Biochemist: The target is an SRPBCC domain-containing protein from Methylocystis sp. B8: MVQRHIETEIEIEAPAACVWGILTDFNHMPSWNPFITGISGNLAQGETLSLRIAPPGKPAMRFNPVVLALSPNSELRWLGRVFVKGLLDGEHYFLLEPLDEKRTRLRHGEIFSGLLAGMLSGMLPATQQGFEAMNSALKAQAEMRQKS

The starting design is a 76-residue minibinder: MSEEENMSEEEKEEEAKKKMLRFLLKKYLKYVKKEGKFDSKSDYKQLKVVKNNNSDEFDDEFLEEIEEVLEKYGNQ

Predicted structure:
Amino acid sequence: MVQRHIETEIEIEAPAACVWGILTDFNHMPSWNPFITGISGNLAQGETLSLRIAPPGKPAMRFNPVVLALSPNSELRWLGRVFVKGLLDGEHYFLLEPLDEKRTRLRHGEIFSGLLAGMLSGMLPATQQGFEAMNSALKAQAEMRQKS
Amino acid sequence: MSEEENMSEEEKEEEAKKKMLRFLLKKYLKYVKKEGKFDSKSDYKQLKVVKNNNSDEFDDEFLEEIEEVLEKYGNQ
Repeated sequence: MVQRHIETEIEIEAPAACVWGILTDFNHMPSWNPFITGISGNLAQGETLSLRIAPPGKPAMRFNPVVLALSPNSELRWLGRVFVKGLLDGEHYFLLEPLDEKRTRLRHGEIFSGLLAGMLSGMLPATQQGFEAMNSALKAQAEMRQKS
Repeated sequence: MSEEENMSEEEKEEEAKKKMLRFLLKKYLKYVKKEGKFDSKSDYKQLKVVKNNNSDEFDDEFLEEIEEVLEKYGNQ
């Protein structure tokens, strides 16, 4: 069984708590996020979220991932099932690493697993572009709030 | 073109998921045929589950292709 792994990274000139606040404010997510265009649900470990993803150049898709890990200001991780369990699953994560009191490194990635994960190679560039677009937008939001 | 323009966004999104599934399964069947075997019994069993649970989504020709791969390469 094959896994595919995407990880992107960006440095944000804002404290981790600021970045976290934007990332977890689901009601405002569609206003700034070009990739996650809808998200709702109770953000707690074990809860199921409702999620709409719009990768560049691809149709939007809806998912109901389960929150795997939630550590405030540090980690948000969820597991989304594209079809049935074990066929194609995506473990999506956001890791915030404080570089200092005013700067944060975001690592934003996904681990694809299941029967069909090995067949994804042609689709990964658009997914990575979506992650990078989200990262840049989150950076802009967080840094804008620091300047005001 | 006009039929797709009449579909709701939810319907378009669900149709795209079905097309993605079919596309990835076709690639997977080609992979198994090229390798001449399944990578594991777990992979064989999962393809069998996919066939059984999604028979309404595939035409008869595709279902037959899946079954042929299961029978030909599904040695224990």

How does it sit?

Structural biologist: All structures and binding effects here are computed predictions, not measurements. The binder's first helix runs from the target's Arg52 and Arg62, across Met61 and Phe83, to a hydrophobic patch of Leu116, Met119, Leu120 and Met123. Its second helix meets the target's Lys85, Leu87 and Leu115. Each variant is compared with the template, the best design so far.

Biochemist: In helix 2, Gln46 touches target Leu115 and hydrogen-bonds to the backbone of target Lys85. What is your verdict on Q46K?

Structural biologist: Favourable; predicted binding goes up, and this becomes the template. Lys46 keeps Leu115 but lacks the hydrogen bond in this model, while binder Glu13 lies closer against target Arg52. The contacts don't clearly explain the gain.

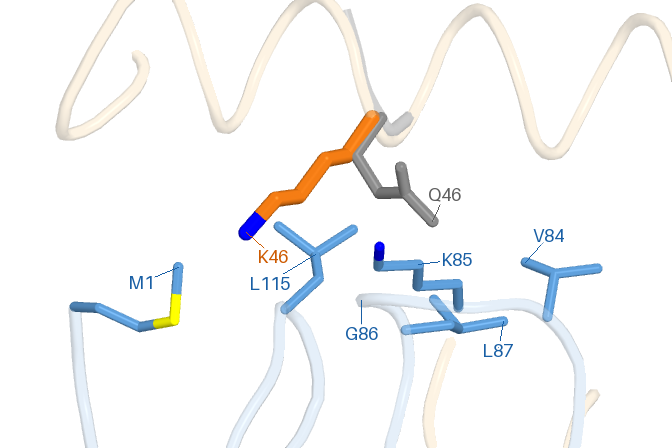
Q46K near target Lys85 and Leu115, with the old side chain gray, the new one orange and target residues blue. Here and below, any dashes link polar atoms that lie close in one sampled model; the discussion ignores those that don't recur across predictions.

Biochemist: What happens to affinity with E13K/A16K/D43S/L47M? Glu13 forms salt bridges with target Arg52 and Arg62, Ala16 meets target Pro59, and Asp43 and, faintly, Leu47 meet target Leu115.

Structural biologist: Predicted affinity falls sharply. Met47 rests against Leu115, but neither new lysine finds a partner, the binder shifts, and its Lys17 and Met20 lose target Met61. Reversing the charge opposite the arginines is a likely contributor.

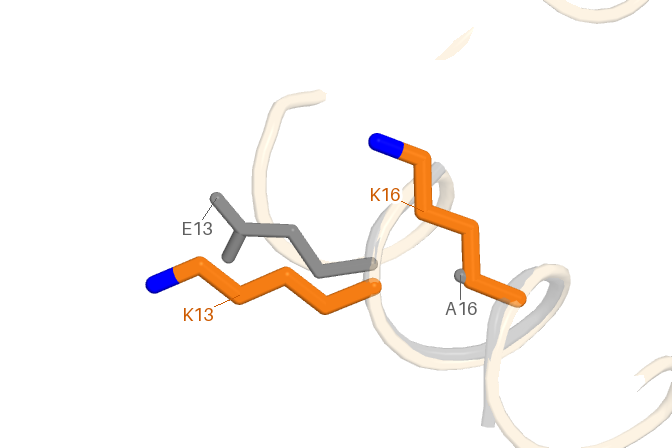
E13K and A16K, with the old binder laid onto the new pose.

Biochemist: Does E13R/A16K/Y28N/V50I improve, impair or maintain binding? Besides Glu13 and Ala16, it replaces Tyr28, against target Leu115, Leu116 and Met119, and Val50, against target Leu87.

Structural biologist: It likely impairs binding severely; no reliable complex emerges. Arg13 would face like charges, and asparagine would cover less hydrophobic surface than tyrosine. Either could matter.

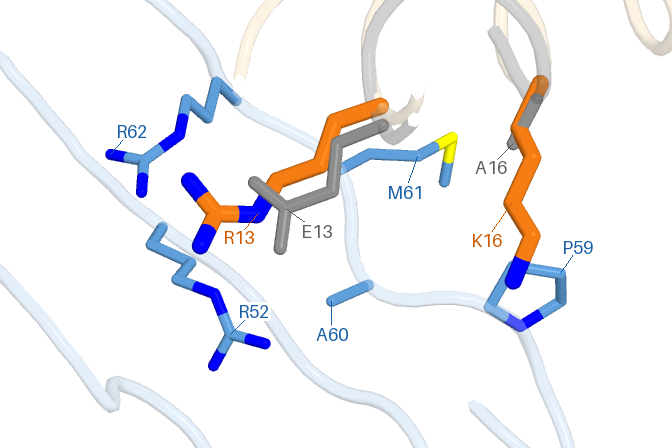
E13R and A16K on the earlier pose, near target Arg52, Pro59 and Arg62.

Biochemist: Your verdict on A16S/L29V/V49E/N54L? Ala16 meets target Pro59, Asn54 grazes target Val84, and Leu29 and Val49 have no stable partner.

Structural biologist: Favourable; modelled binding rises, and all four substitutions enter the template. Leu54 and binder Lys18 now lie against target Phe83, though binder Met20 loses it. Ser16 and Glu49 only skim the target, and Val29 stays clear. Leucine covering an aromatic ring is a plausible gain, but it isn't tested alone.

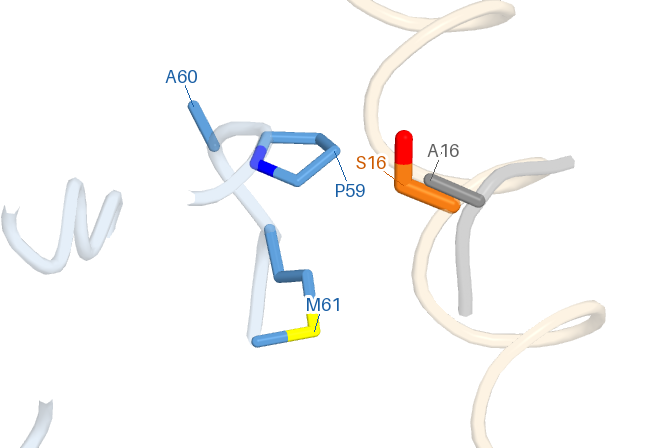
A16S beside target Pro59, Ala60 and Met61.

Biochemist: Lys18 now contacts target Phe83, while Glu57 in helix 2 has no partner. What happens to affinity with K18V/E57K?

Structural biologist: Computed affinity rises, making this the template. Val18, Lys57 and binder Lys17 all meet Phe83, and binder Met20 reaches target Val82. Valine and lysine's hydrocarbon stem probably help enclose the ring, though their contributions can't be separated.

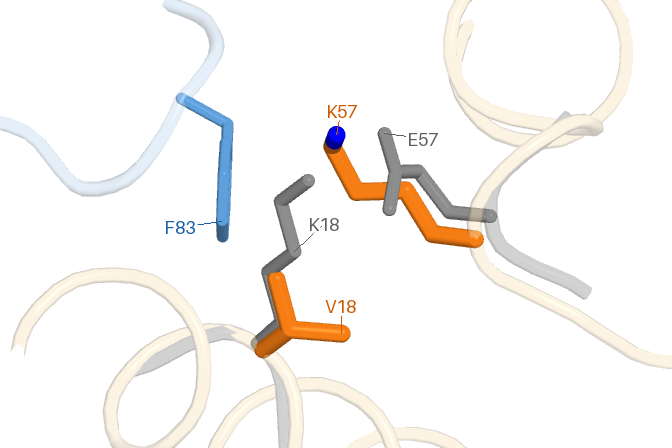
K18V and E57K around target Phe83.

Biochemist: Met7 in a loop and Glu68 in helix 3 are off the interface. Your estimate for M7L/E68D?

Structural biologist: It likely maintains binding, so the template stays. Both substitutions are conservative, and neither reaches the target.

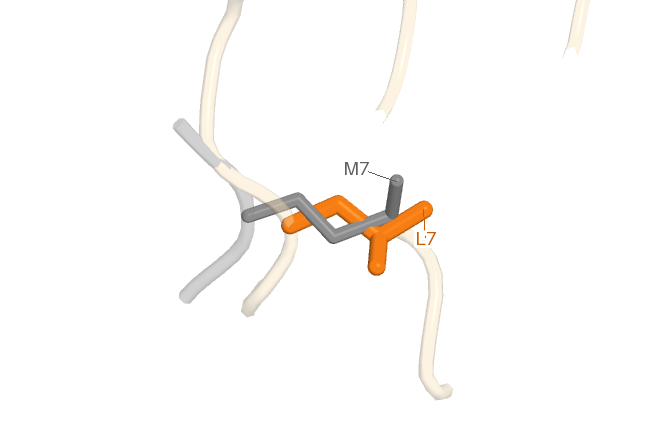
M7L, with no target residue close enough to draw.

Biochemist: And your verdict on M1N/S16G/F23Y/K33V? In the template, only Ser16 of these touches the target, lightly, around Pro59.

Structural biologist: Neutral; predicted binding is flat. Gly16 makes the same glancing contact and the others make none, so serine's hydroxyl seems dispensable.

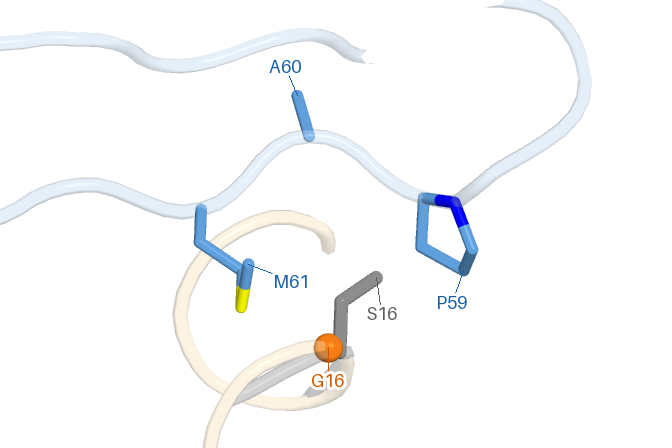
S16G beside target Pro59, Ala60 and Met61.

Biochemist: Lys17 and Lys27 hydrogen-bond to the target backbone at Arg62 and Met119, respectively. Met20 meets target Met61, Val82 and Met123, and Asp43 meets target Leu115. What does K17M/M20I/K27M/D43L do to affinity?

Structural biologist: Predicted affinity drops steeply. The methionines keep the lysines' nonpolar contacts but, lacking an amino group, lose the hydrogen bonds. Ile20 misses Val82, while Leu43 adds target Met1. Extra hydrophobicity apparently doesn't make up for these losses.

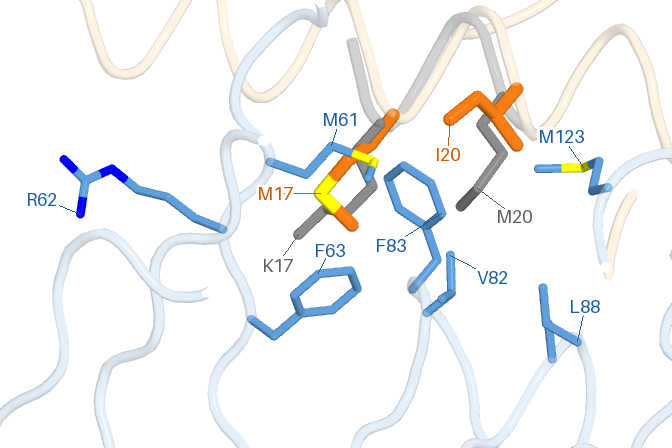
K17M and M20I near target Met61, Arg62, Val82 and Met123.

Biochemist: Your estimate for M20F/L21F/L24N/E49K? Alongside Met20, Leu21 meets target Phe83 and Leu87, Leu24 sits among target Leu116, Met119, Leu120 and Met123, and Glu49 brushes target Val84.

Structural biologist: It likely impairs binding greatly, and the binder can't be placed with confidence. Asparagine puts a polar amide in a greasy patch, and the phenylalanines may crowd their sites. No single cause is isolated.

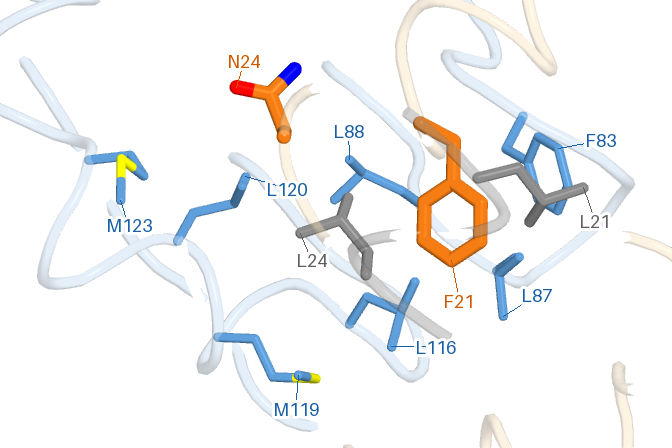
L21F and L24N near target Phe83, Leu87, Leu116 and Met123.

Biochemist: Tyr31 lies against target Met119. What verdict does Y31K get?

Structural biologist: Neutral; modelled binding is level, and tyrosine stays. Lys31 also reaches Met119, suggesting that a long aliphatic stem serves as well as a ring here.

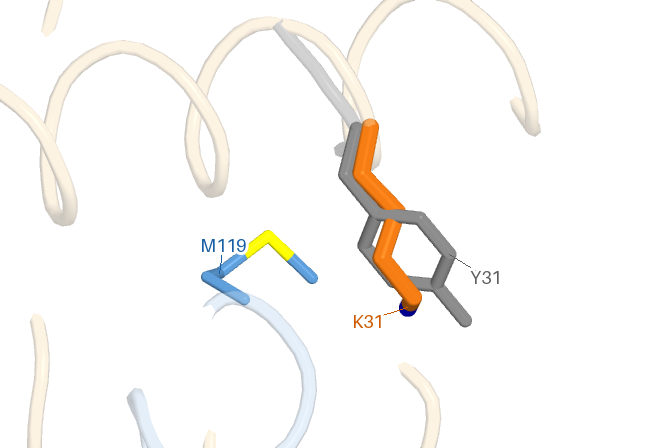
Y31K beside target Met119.

Biochemist: Lys26 in helix 1 makes no lasting target contact. What happens with K26R?

Structural biologist: Predicted affinity holds steady. Arginine keeps the charge and likewise finds no partner.

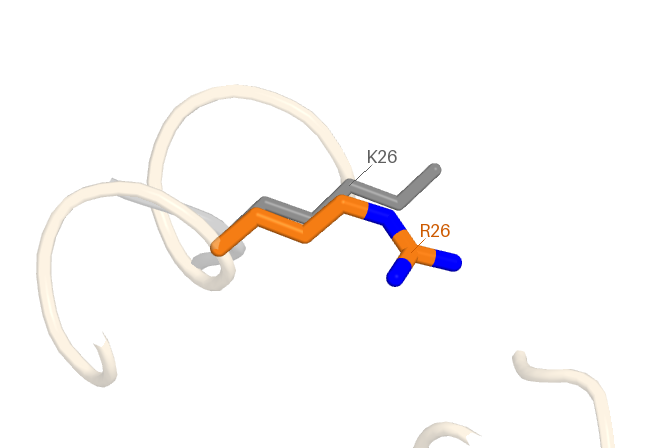
K26R, with no target residue close enough to draw.

Biochemist: How do you expect S16W/M20F/L47W/E49I to fare? Met20 sits against target Met61, Val82 and Met123, while Ser16, Leu47 and Glu49 skim the target near Pro59, Leu115 and Val84, respectively.

Structural biologist: It likely impairs binding heavily. Trp16 meets Pro59 and Met61, and Trp47 meets Leu115, but Phe20 trades Val82 and Met123 for Phe83. Binder Val18 loses Phe83, and Glu13 loses some packing. The bulky rings may disturb the fit despite adding contacts.

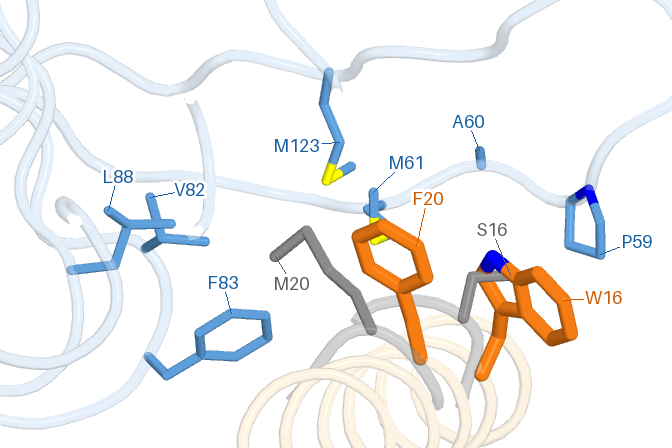
M20F and S16W near target Pro59, Met61, Phe83 and Met123.

Biochemist: Lys12 in helix 1 just grazes target Ala60. Your verdict on K12A?

Structural biologist: Neutral; computed binding is unchanged. Alanine gives up that contact, which presumably contributes little.

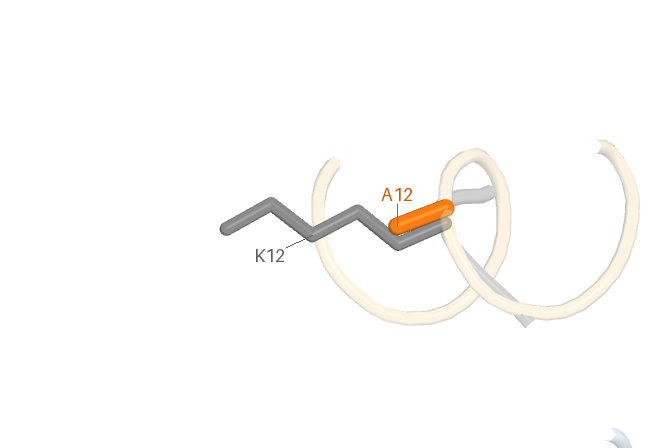
K12A, with no target residue close enough to draw.

Biochemist: Leu25 brushes target Leu116, and Tyr28 covers target Leu115, Leu116 and Met119. What does L25F/Y28G do to affinity?

Structural biologist: Predicted affinity plunges, with no trustworthy arrangement of the pair. Glycine removes the ring and tends to destabilize helices. That fits the earlier variant containing Y28N, although Phe25 could also contribute.

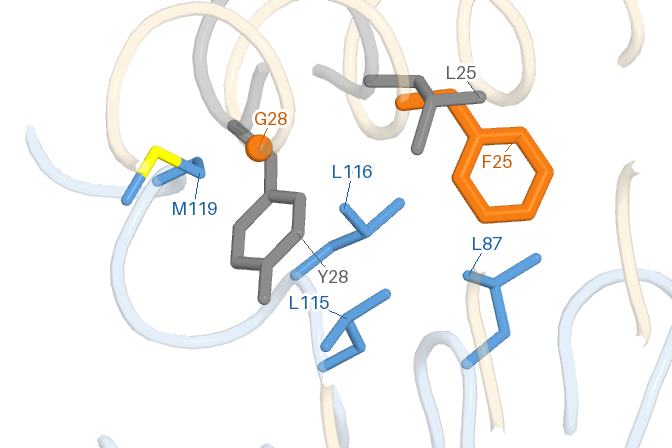
Y28G and L25F on the earlier pose, near target Leu115, Leu116 and Met119.

Biochemist: Neither Lys45 in helix 2 nor Glu65 in helix 3 engages the target. Your estimate for K45E/E65Q?

Structural biologist: It likely maintains binding. Both new residues stay off the interface, where these charge changes seem tolerated.

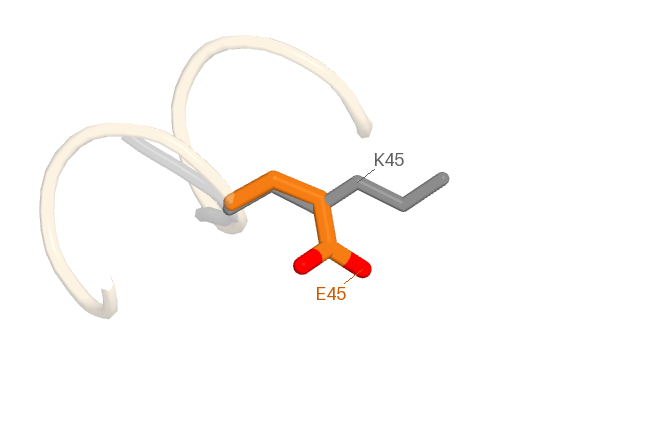
K45E, with no target residue close enough to draw.

Biochemist: What is the verdict on Y31K/G36E? Tyr31 meets target Met119, and Gly36 sits in a loop without target contacts.

Structural biologist: Neutral; predicted binding barely moves, and the template stands. Lys31 again keeps Met119, and Glu36 adds no contact.

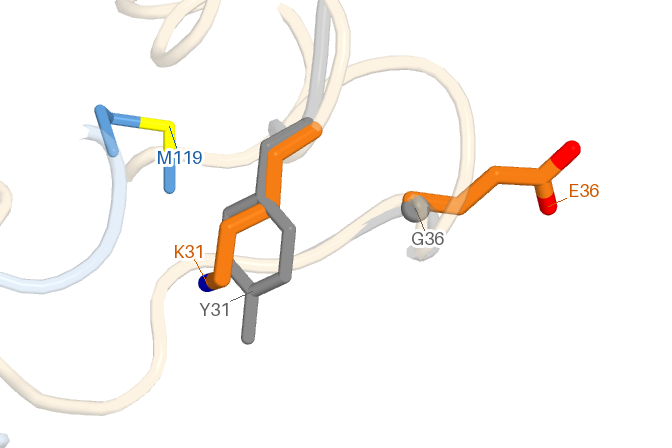
Y31K and G36E, with target Met119.

Biochemist: Glu14 skims target Phe83, and Leu24 sits among target Leu116, Met119, Leu120 and Met123. What happens with E14D/L24H?

Structural biologist: Predicted affinity falls a long way, and the model settles on no convincing complex. As with asparagine, a polar side chain at 24 probably suits that patch poorly, though Asp14 may also weaken the helix.

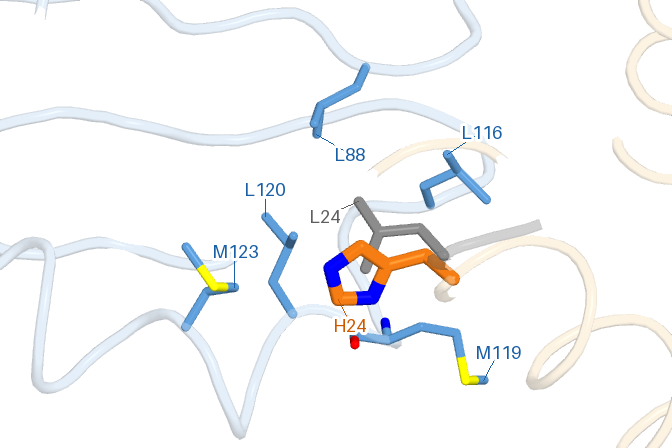
L24H on the earlier pose, among target Leu116, Met119, Leu120 and Met123.

Biochemist: Which design comes out best overall?

Structural biologist: The one carrying A16S/K18V/L29V/Q46K/V49E/N54L/E57K: MSEEENMSEEEKEEESKVKMLRFLLKKYVKYVKKEGKFDSKSDYKKLKEVKNNLSDKFDDEFLEEIEEVLEKYGNQ

It is predicted to bind far better than the start, with a confidently modelled interface. Here binder Glu9 also pairs with target Arg52, and Lys46 does hydrogen-bond to the backbone of target Lys85.

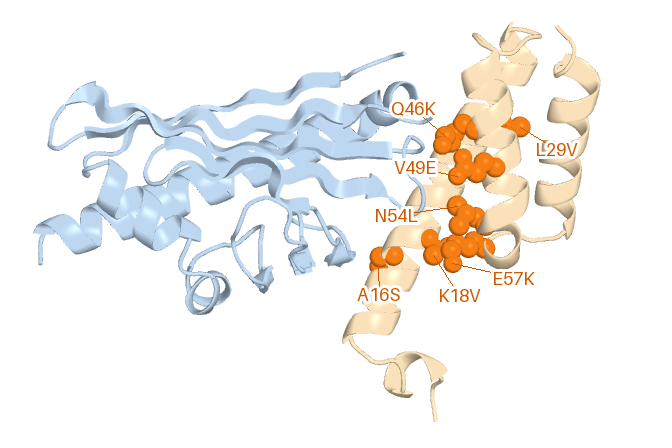
The final complex, target pale blue and binder pale orange, with side chains that differ from the start as orange spheres.

Biochemist: So what does this target want from a binder?

Structural biologist: The predictions favour an acidic Glu13 facing the target's Arg52 and Arg62, and lysines at 17, 27 and 46 that can reach its backbone. They favour flexible Met20, aliphatic Leu24 and aromatic Tyr28 along the target's hydrophobic surface, with Val18, Leu21, Leu54 and the stem of Lys57 around its Phe83. Binder positions 12, 26 and 31 accept the substitutions tried.

They disfavour positive charge at 13, polar residues at 24, small ones at 28, methionines replacing Lys17 and Lys27, and a bulky ring at 20. Those warnings all come from combined substitutions, so each remains an inference.